User: The target is an RtcB family protein from Frankia sp. CN4.

Target sequence: MNDPDRLDAIAARMVTAQRANRGARHLANAAVELGEPVETASVAIILDEYRQAYREVHRVLTSGDPEDILYLVARMDPVVTGGTGGTGGTGV

Starting minibinder: SELERIERMFEEVVRAALRAARGMSPEARRRVRRGLRRMREDLRFFARLSPENAERLVRLLEEAAQ

Modelled complex:
């Protein structure tokens, strides 16, 4: 089992990378509407950050430790309603 | 294709996580599934940007699986 401080750091890095990913999606959509190339230096940087964050998340998800998995996923969960999941969980 | 390979490899991660989560409450399992689905969407987005990005993701997933 990983300690909570390590899991928090892993989750924070992934949340940051996921937020940047959402921004990159908006920029890519705008580029398509303008008829411009989608790939930019910014997208490459965001992908690299996501790949680095993913390494640690991958190891936790495949660890076989249910407490670590749940802790990590809960720390990354964007659900605003505070723990009930409500309407099925894909509401981003 | 590289996208199909990425999805297959991530599906193995999904299965491992859900196997570990079998004893959790239905709500906890839904949270795990939601997080995994979100990550799958992230990987699909990056893989579709270019063949180079898809190849880099394949290598990353292979390294992480070892």

Every structure and binding outcome here comes from prediction, not measurement.

The first step changes the binder's V to S at position 13, D to L at position 42 and L to V at position 61, one in each helix. What happens?

Expert: The calculation strongly disfavors this set. In the starting design, our baseline, V13 rests against target L61 and T62, and binder L61 against target Y54. D42 hydrogen-bonds to target Q18 and Y50 and forms a salt bridge with R25. The variant cannot be placed reliably on the target, and no single substitution can be blamed.

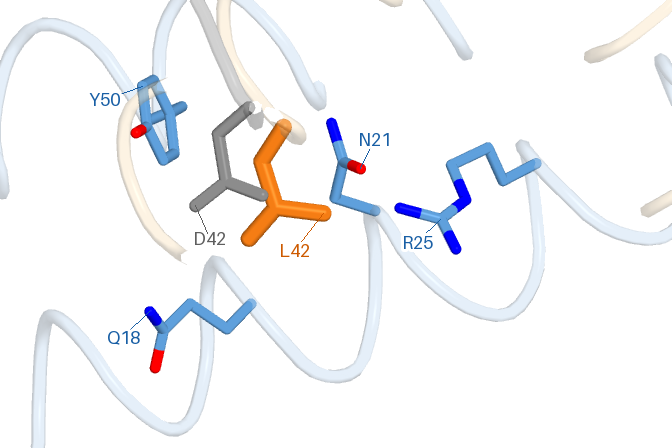
D to L at position 42, with the old side chain gray, the new one orange, and target Q18, N21, R25 and Y50 blue. Throughout, dashed lines are the polar contacts of just the one model drawn; the text goes by what most predictions agree on, which may be fewer bonds.

User: What about D to S at position 42 alone, in helix 2?

Expert: It is expected to hurt. Serine still touches target Y50, but loses the hydrogen bonds and the salt bridge with target R25. That loss may outweigh the new contacts of binder V32 with target L70 and binder F45 with target N21.

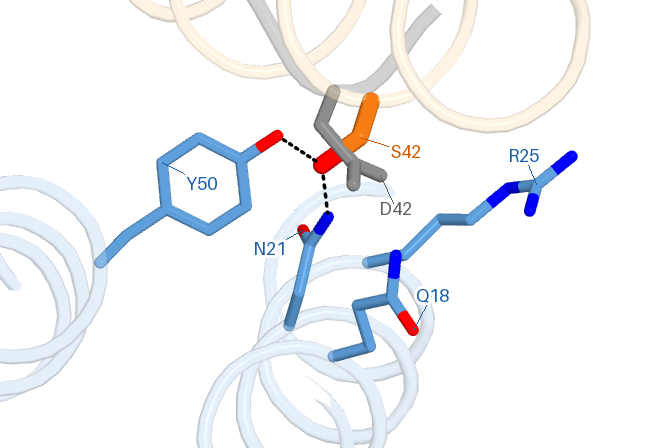
D to S at position 42, near target Q18, N21, R25 and Y50.

User: And F to R at position 45, also in helix 2?

Expert: This is disfavored. F45 lies against target A24, R25 and A28, whereas arginine keeps only R25 and brings its own positive charge close to it. Reduced packing and repulsion are both plausible costs.

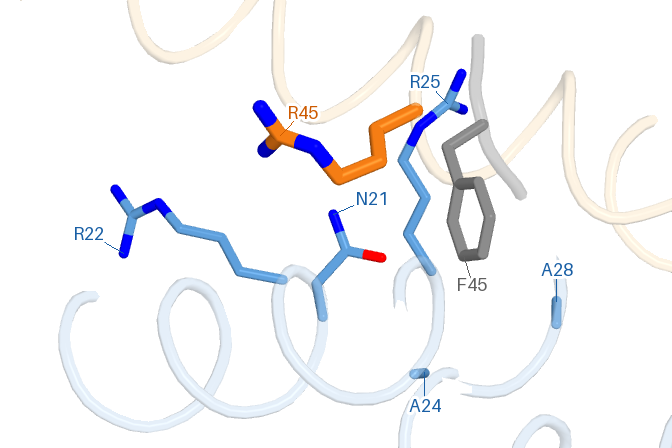
F to R at position 45, with target N21, R22, A24, R25 and A28.

User: What does A to T at position 64, near the end of helix 3, do?

Expert: It is expected to help, and T64 enters the baseline. Alanine touches target H58 and makes a backbone hydrogen bond with it. The larger threonine reaches target R55 as well as H58, which may improve the fit in this setting.

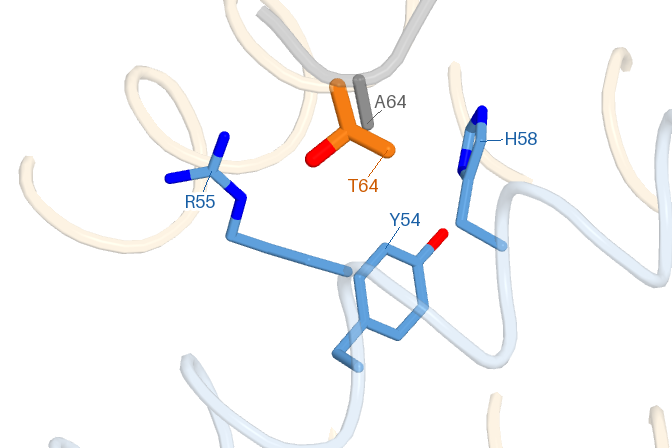
A to T at position 64, beside target Y54, R55 and H58.

User: Next is R to Q at position 56, in helix 3.

Expert: The calculation favors it, so Q56 is carried forward with T64. Both side chains contact target L47, but glutamine adds a hydrogen bond to target R51. A neutral amide probably suits that positively charged neighbor better than another arginine does.

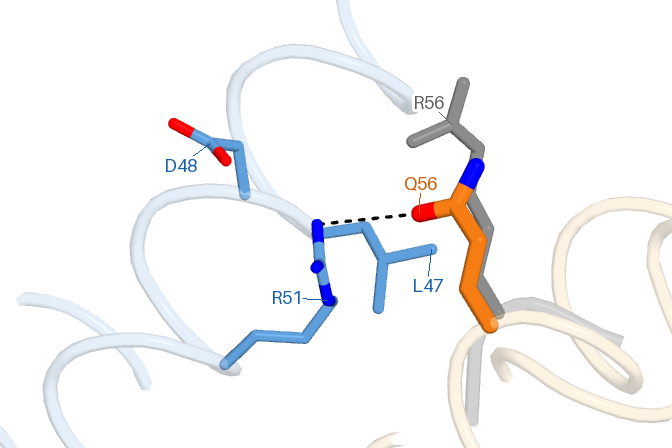
R to Q at position 56, with target L47, D48 and R51.

User: How does D to S at position 42 fare on this baseline?

Expert: It is again disfavored. This time serine hydrogen-bonds to target Q18 and Y50, as aspartate does, and binder L43 gains contact with Y50. What disappears includes the contact with target N21 and the salt bridge to R25, suggesting that the charge is useful in these surroundings.

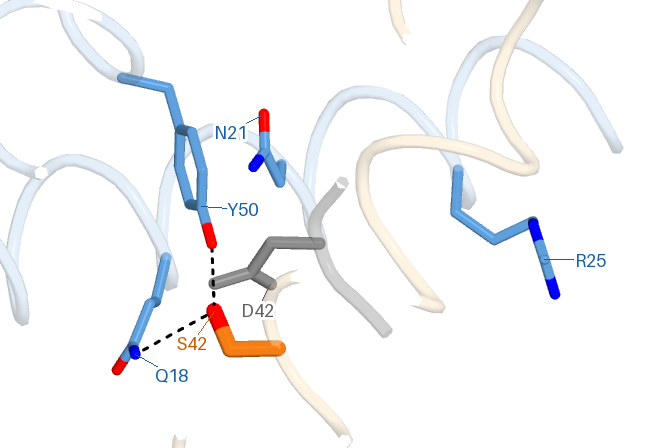
D to S at position 42, among target Q18, N21, R25 and Y50.

User: What about R to A at position 37, in helix 2?

Expert: The prediction is essentially unchanged, and the baseline keeps R37. Neither residue makes lasting contact with the target, so shortening this side chain appears to cost the interface little.

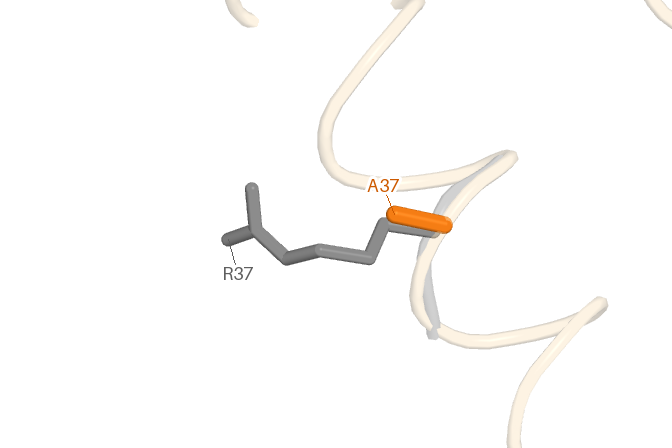
R to A at position 37, with no target residue near enough to draw.

User: And E to S at position 63, in helix 3?

Expert: That is expected to hurt. E63 forms a salt bridge with target R55, which the short, uncharged serine only grazes. Losing the charge pair is the likely cost, despite a new contact between binder M39 and target M14.

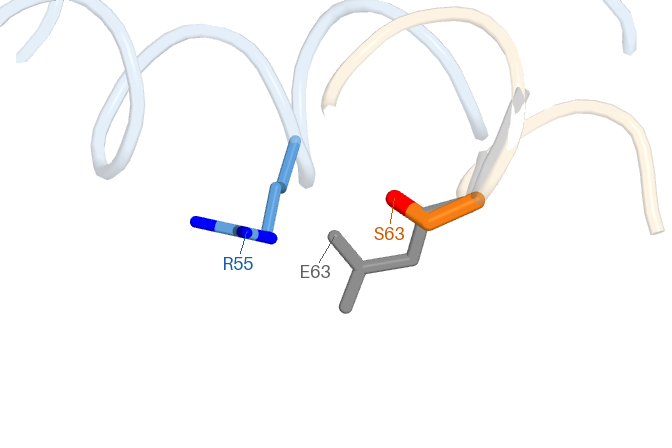
E to S at position 63, opposite target R55.

User: This step combines D to N at position 42, F to R at position 45 and L to F at position 61. What is predicted?

Expert: The combination is strongly disfavored. N42 keeps a hydrogen bond to target Y50 but cannot form the salt bridge with target R25. R45 replaces the ring's packing with a positive charge near that same arginine, so the two changes may compound each other. F61 touches target H58 as well as Y54, while binder contacts with target T62, P78 and V43 are lost. The individual contributions cannot be separated.

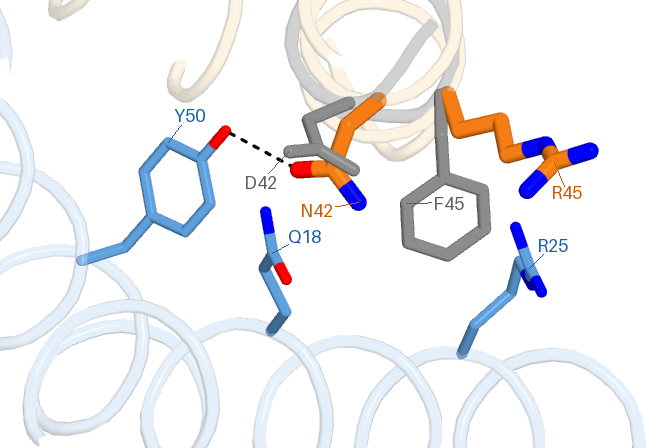
D to N at position 42 and F to R at position 45, with target Q18, R25 and Y50 and the old binder overlaid on the new pose.

User: What about R to L at position 31, R to K at position 38 and M to Y at position 39, all in helix 2?

Expert: Together they are expected to hurt badly. In the baseline, R31 skims target V73, A74 and D77, R38 leans on target P78, and M39 sits against target Y54, V57 and L61. No dependable bound arrangement emerges for the variant, so this step cannot show which change is responsible.

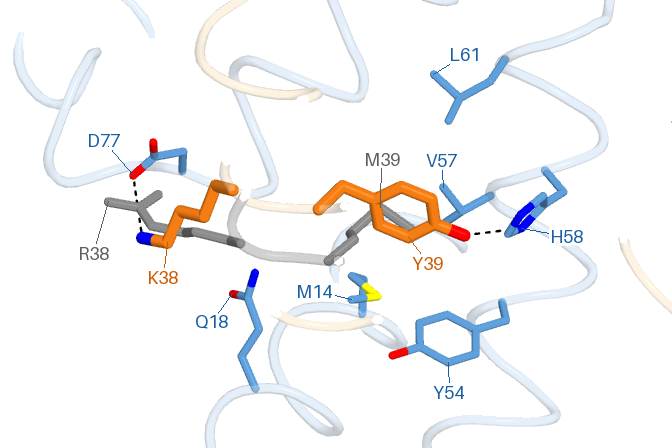
M to Y at position 39 and R to K at position 38, with target M14, Q18, Y54, V57, H58, L61 and D77.

User: Next comes A to S at position 16, in helix 1.

Expert: The calculation is indifferent, and A16 stays. Alanine rests on target T62, while serine only brushes target L61 and T62. That small contact seems to contribute little.

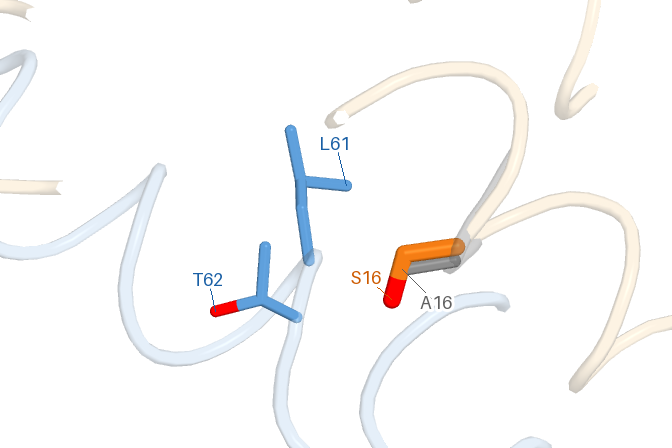
A to S at position 16, beside target L61 and T62.

User: How about F to V at position 45?

Expert: It is heavily disfavored. The ring spans target N21, A24 and R25, but valine reaches only R25. Binder D42 also loses its salt bridge to target R25, and binder L49 leaves target V43. Being hydrophobic is apparently not enough here, and the breadth of the ring probably matters.

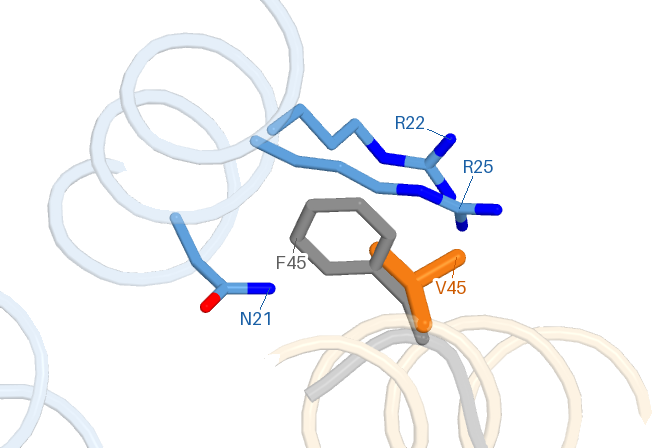
F to V at position 45, with target N21, R22 and R25 and the old binder superimposed on the new pose.

User: And A to E at position 16?

Expert: This comes out about even, leaving the baseline as it is. Glutamate touches target T62 just as alanine does. Binder V13 shifts from target T62 to H58, and binder D42 loses its salt bridge with target R25. The contacts do not explain why that loss carries no apparent cost here.

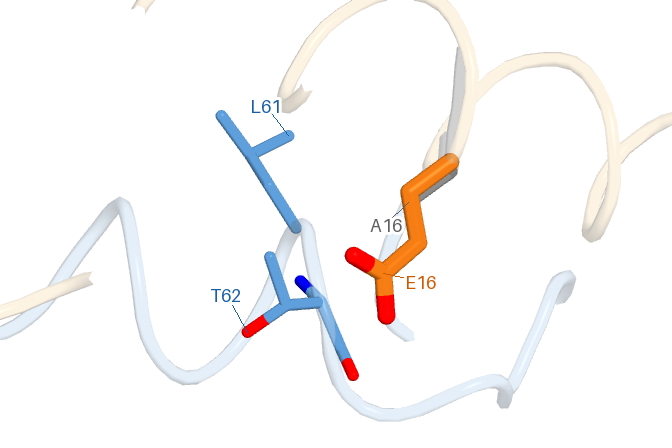
A to E at position 16, near target L61 and T62.

User: What does M to Y at position 39 do by itself?

Expert: It is expected to hurt a great deal. Flexible methionine fits against target Y54, V57 and L61, whereas the tyrosine variant has no trustworthy placement. A rigid ring with a polar tip may not fit this hydrophobic patch. This substitution could alone account for the earlier triple's result, though its two partners remain untested separately.

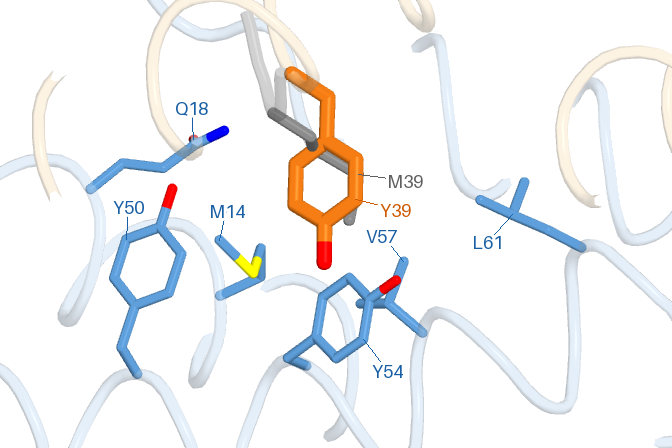
M to Y at position 39, among target M14, Q18, Y50, Y54, V57 and L61.

User: Now take D to S at position 42, L to G at position 49 in helix 2, and T to A at position 64.

Expert: The calculation favors this set, and all three join Q56 in the baseline. S42 hydrogen-bonds to target Q18 and Y50, including a backbone bond with Y50, but lacks the R25 salt bridge. G49 gives up leucine's contact with target V43 and just grazes R25. A64 still touches target H58, without threonine's hydrogen bonds or its contact with R55.

Elsewhere, binder A17, V32 and R38 gain packing against target I69, L70 and D77, respectively, while binder A16, A28 and M39 lose contact with target T62, L70 and V57. The result is surprising, since S42 alone is disfavored and T64 is earlier preferred to alanine. The binder may settle differently with all three changes, but nothing isolates G49 as the cause.

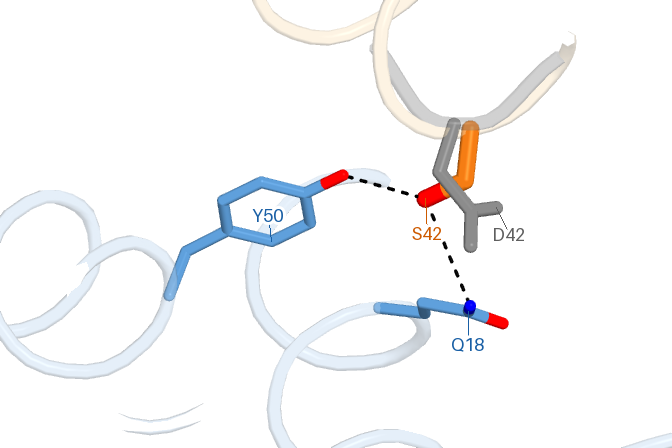
D to S at position 42, with target Q18 and Y50 and the old binder overlaid on the new pose.

User: What about L to P at position 43, in helix 2?

Expert: That is strongly disfavored. L43 nestles against target Y50 and Y54 and has a backbone hydrogen bond with Y50. With proline, no reliable complex is predicted. Proline lacks the backbone NH that a helix uses, so it probably distorts this central stretch.

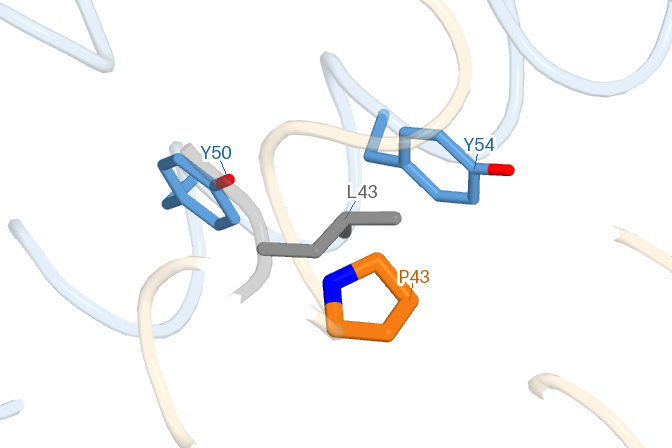
L to P at position 43, with target Y50 and Y54 and the variant laid onto the earlier design's pose.

User: The next step makes A to E at position 16 and A to G at position 20, both in helix 1, plus F to A at position 45.

Expert: It is expected to hurt substantially. E16 gains contact with target T62, while G20 only skims target G64, where alanine sits closely. F45 covers target N21, R22 and R25 and has a backbone hydrogen bond with R25, but A45 retains only packing against R25. Losing the ring fits the other results at position 45, although glycine could also loosen helix 1.

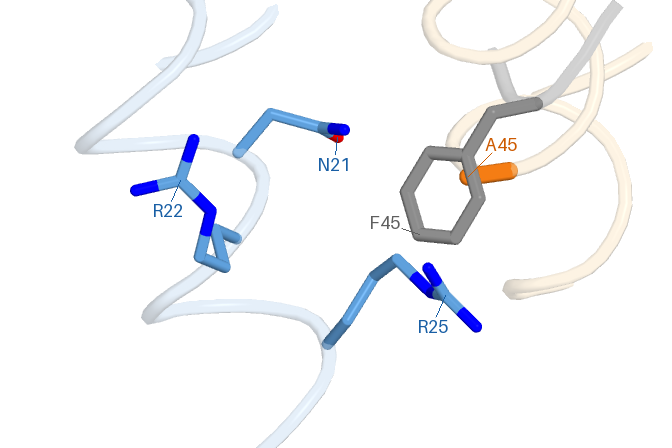
F to A at position 45, facing target N21, R22 and R25.

User: And V to I at position 13, in helix 1?

Expert: The calculation disfavors it by a wide margin. Isoleucine keeps valine's contacts with target L61 and T62 and adds H58. However, binder F10 leaves target Y54, binder L43 loses its backbone bond with target Y50, and binder M39 trades target M14 for V57 and M76. The extra bulk may push neighboring residues out of place.

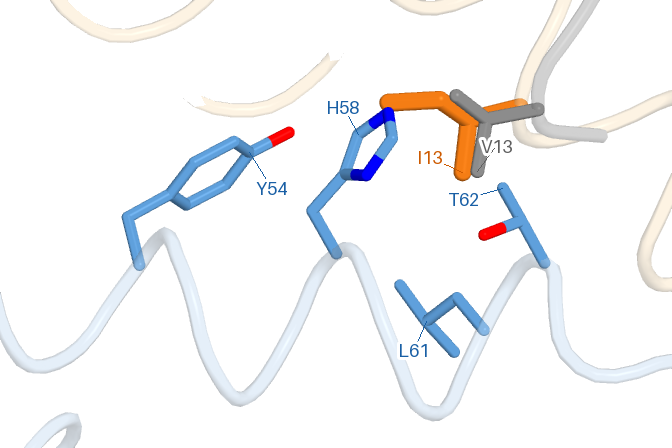
V to I at position 13, with target Y54, H58, L61 and T62.

User: What about R to A at position 31, in helix 2?

Expert: It is predicted to make little difference, so R31 remains. Arginine lies against target L70, while alanine scarcely reaches L70 and V73. That contact appears dispensable.

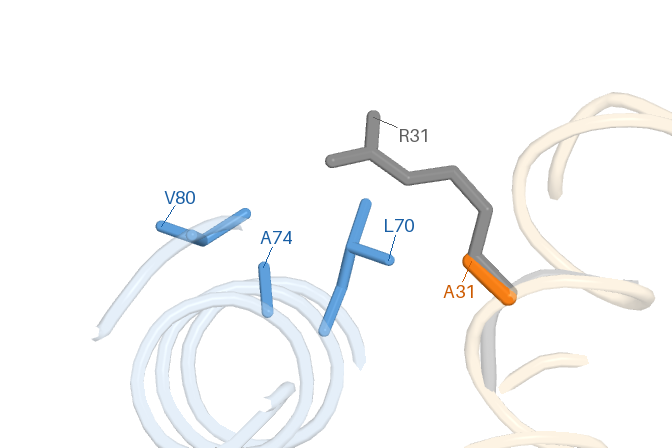
R to A at position 31, near target L70, A74 and V80.

User: Which design comes out best, and what does this target want?

Expert: The best design is: SELERIERMFEEVVRAALRAARGMSPEARRRVRRGLRRMRESLRFFARGSPENAEQLVRLLEEAAQ

It carries D to S at position 42, L to G at position 49 and R to Q at position 56. The calculation strongly favors it over the start and predicts its interface with confidence.

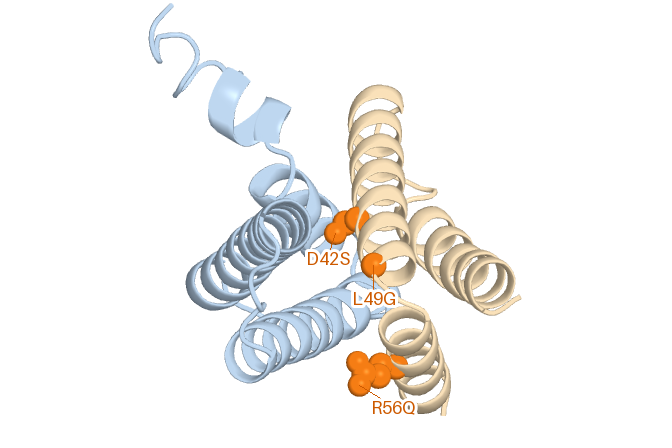
The whole final complex, with the target pale blue, the binder pale orange and side chains that differ from the start as orange spheres.

The predictions favor a closely fitted hydrophobic center, with binder F10, V13, L36, M39, L43, F46, L60 and L61 along the target helix bearing Y50, Y54 and L61. Of these, the positions tested singly prefer a small valine at 13, a flexible methionine at 39 and a helix-compatible leucine at 43. Nearby, position 45 does best with phenylalanine's broad ring against target N21 and R25.

Among polar contacts, they favor a neutral glutamine at 56 for target R51 and a negative glutamate at 63 for target R55. Position 42 suits a hydrogen-bonding partner for target Q18 and Y50: aspartate in the single comparisons, with serine favored only in the set including G49 and A64. Threonine at 64 is favored alone but is not essential, and positions 16, 31 and 37 tolerate the single substitutions tried.

The predictions argue against extra bulk at 13, tyrosine at 39, proline at 43, a small or positive side chain at 45, and removing the charge at 63.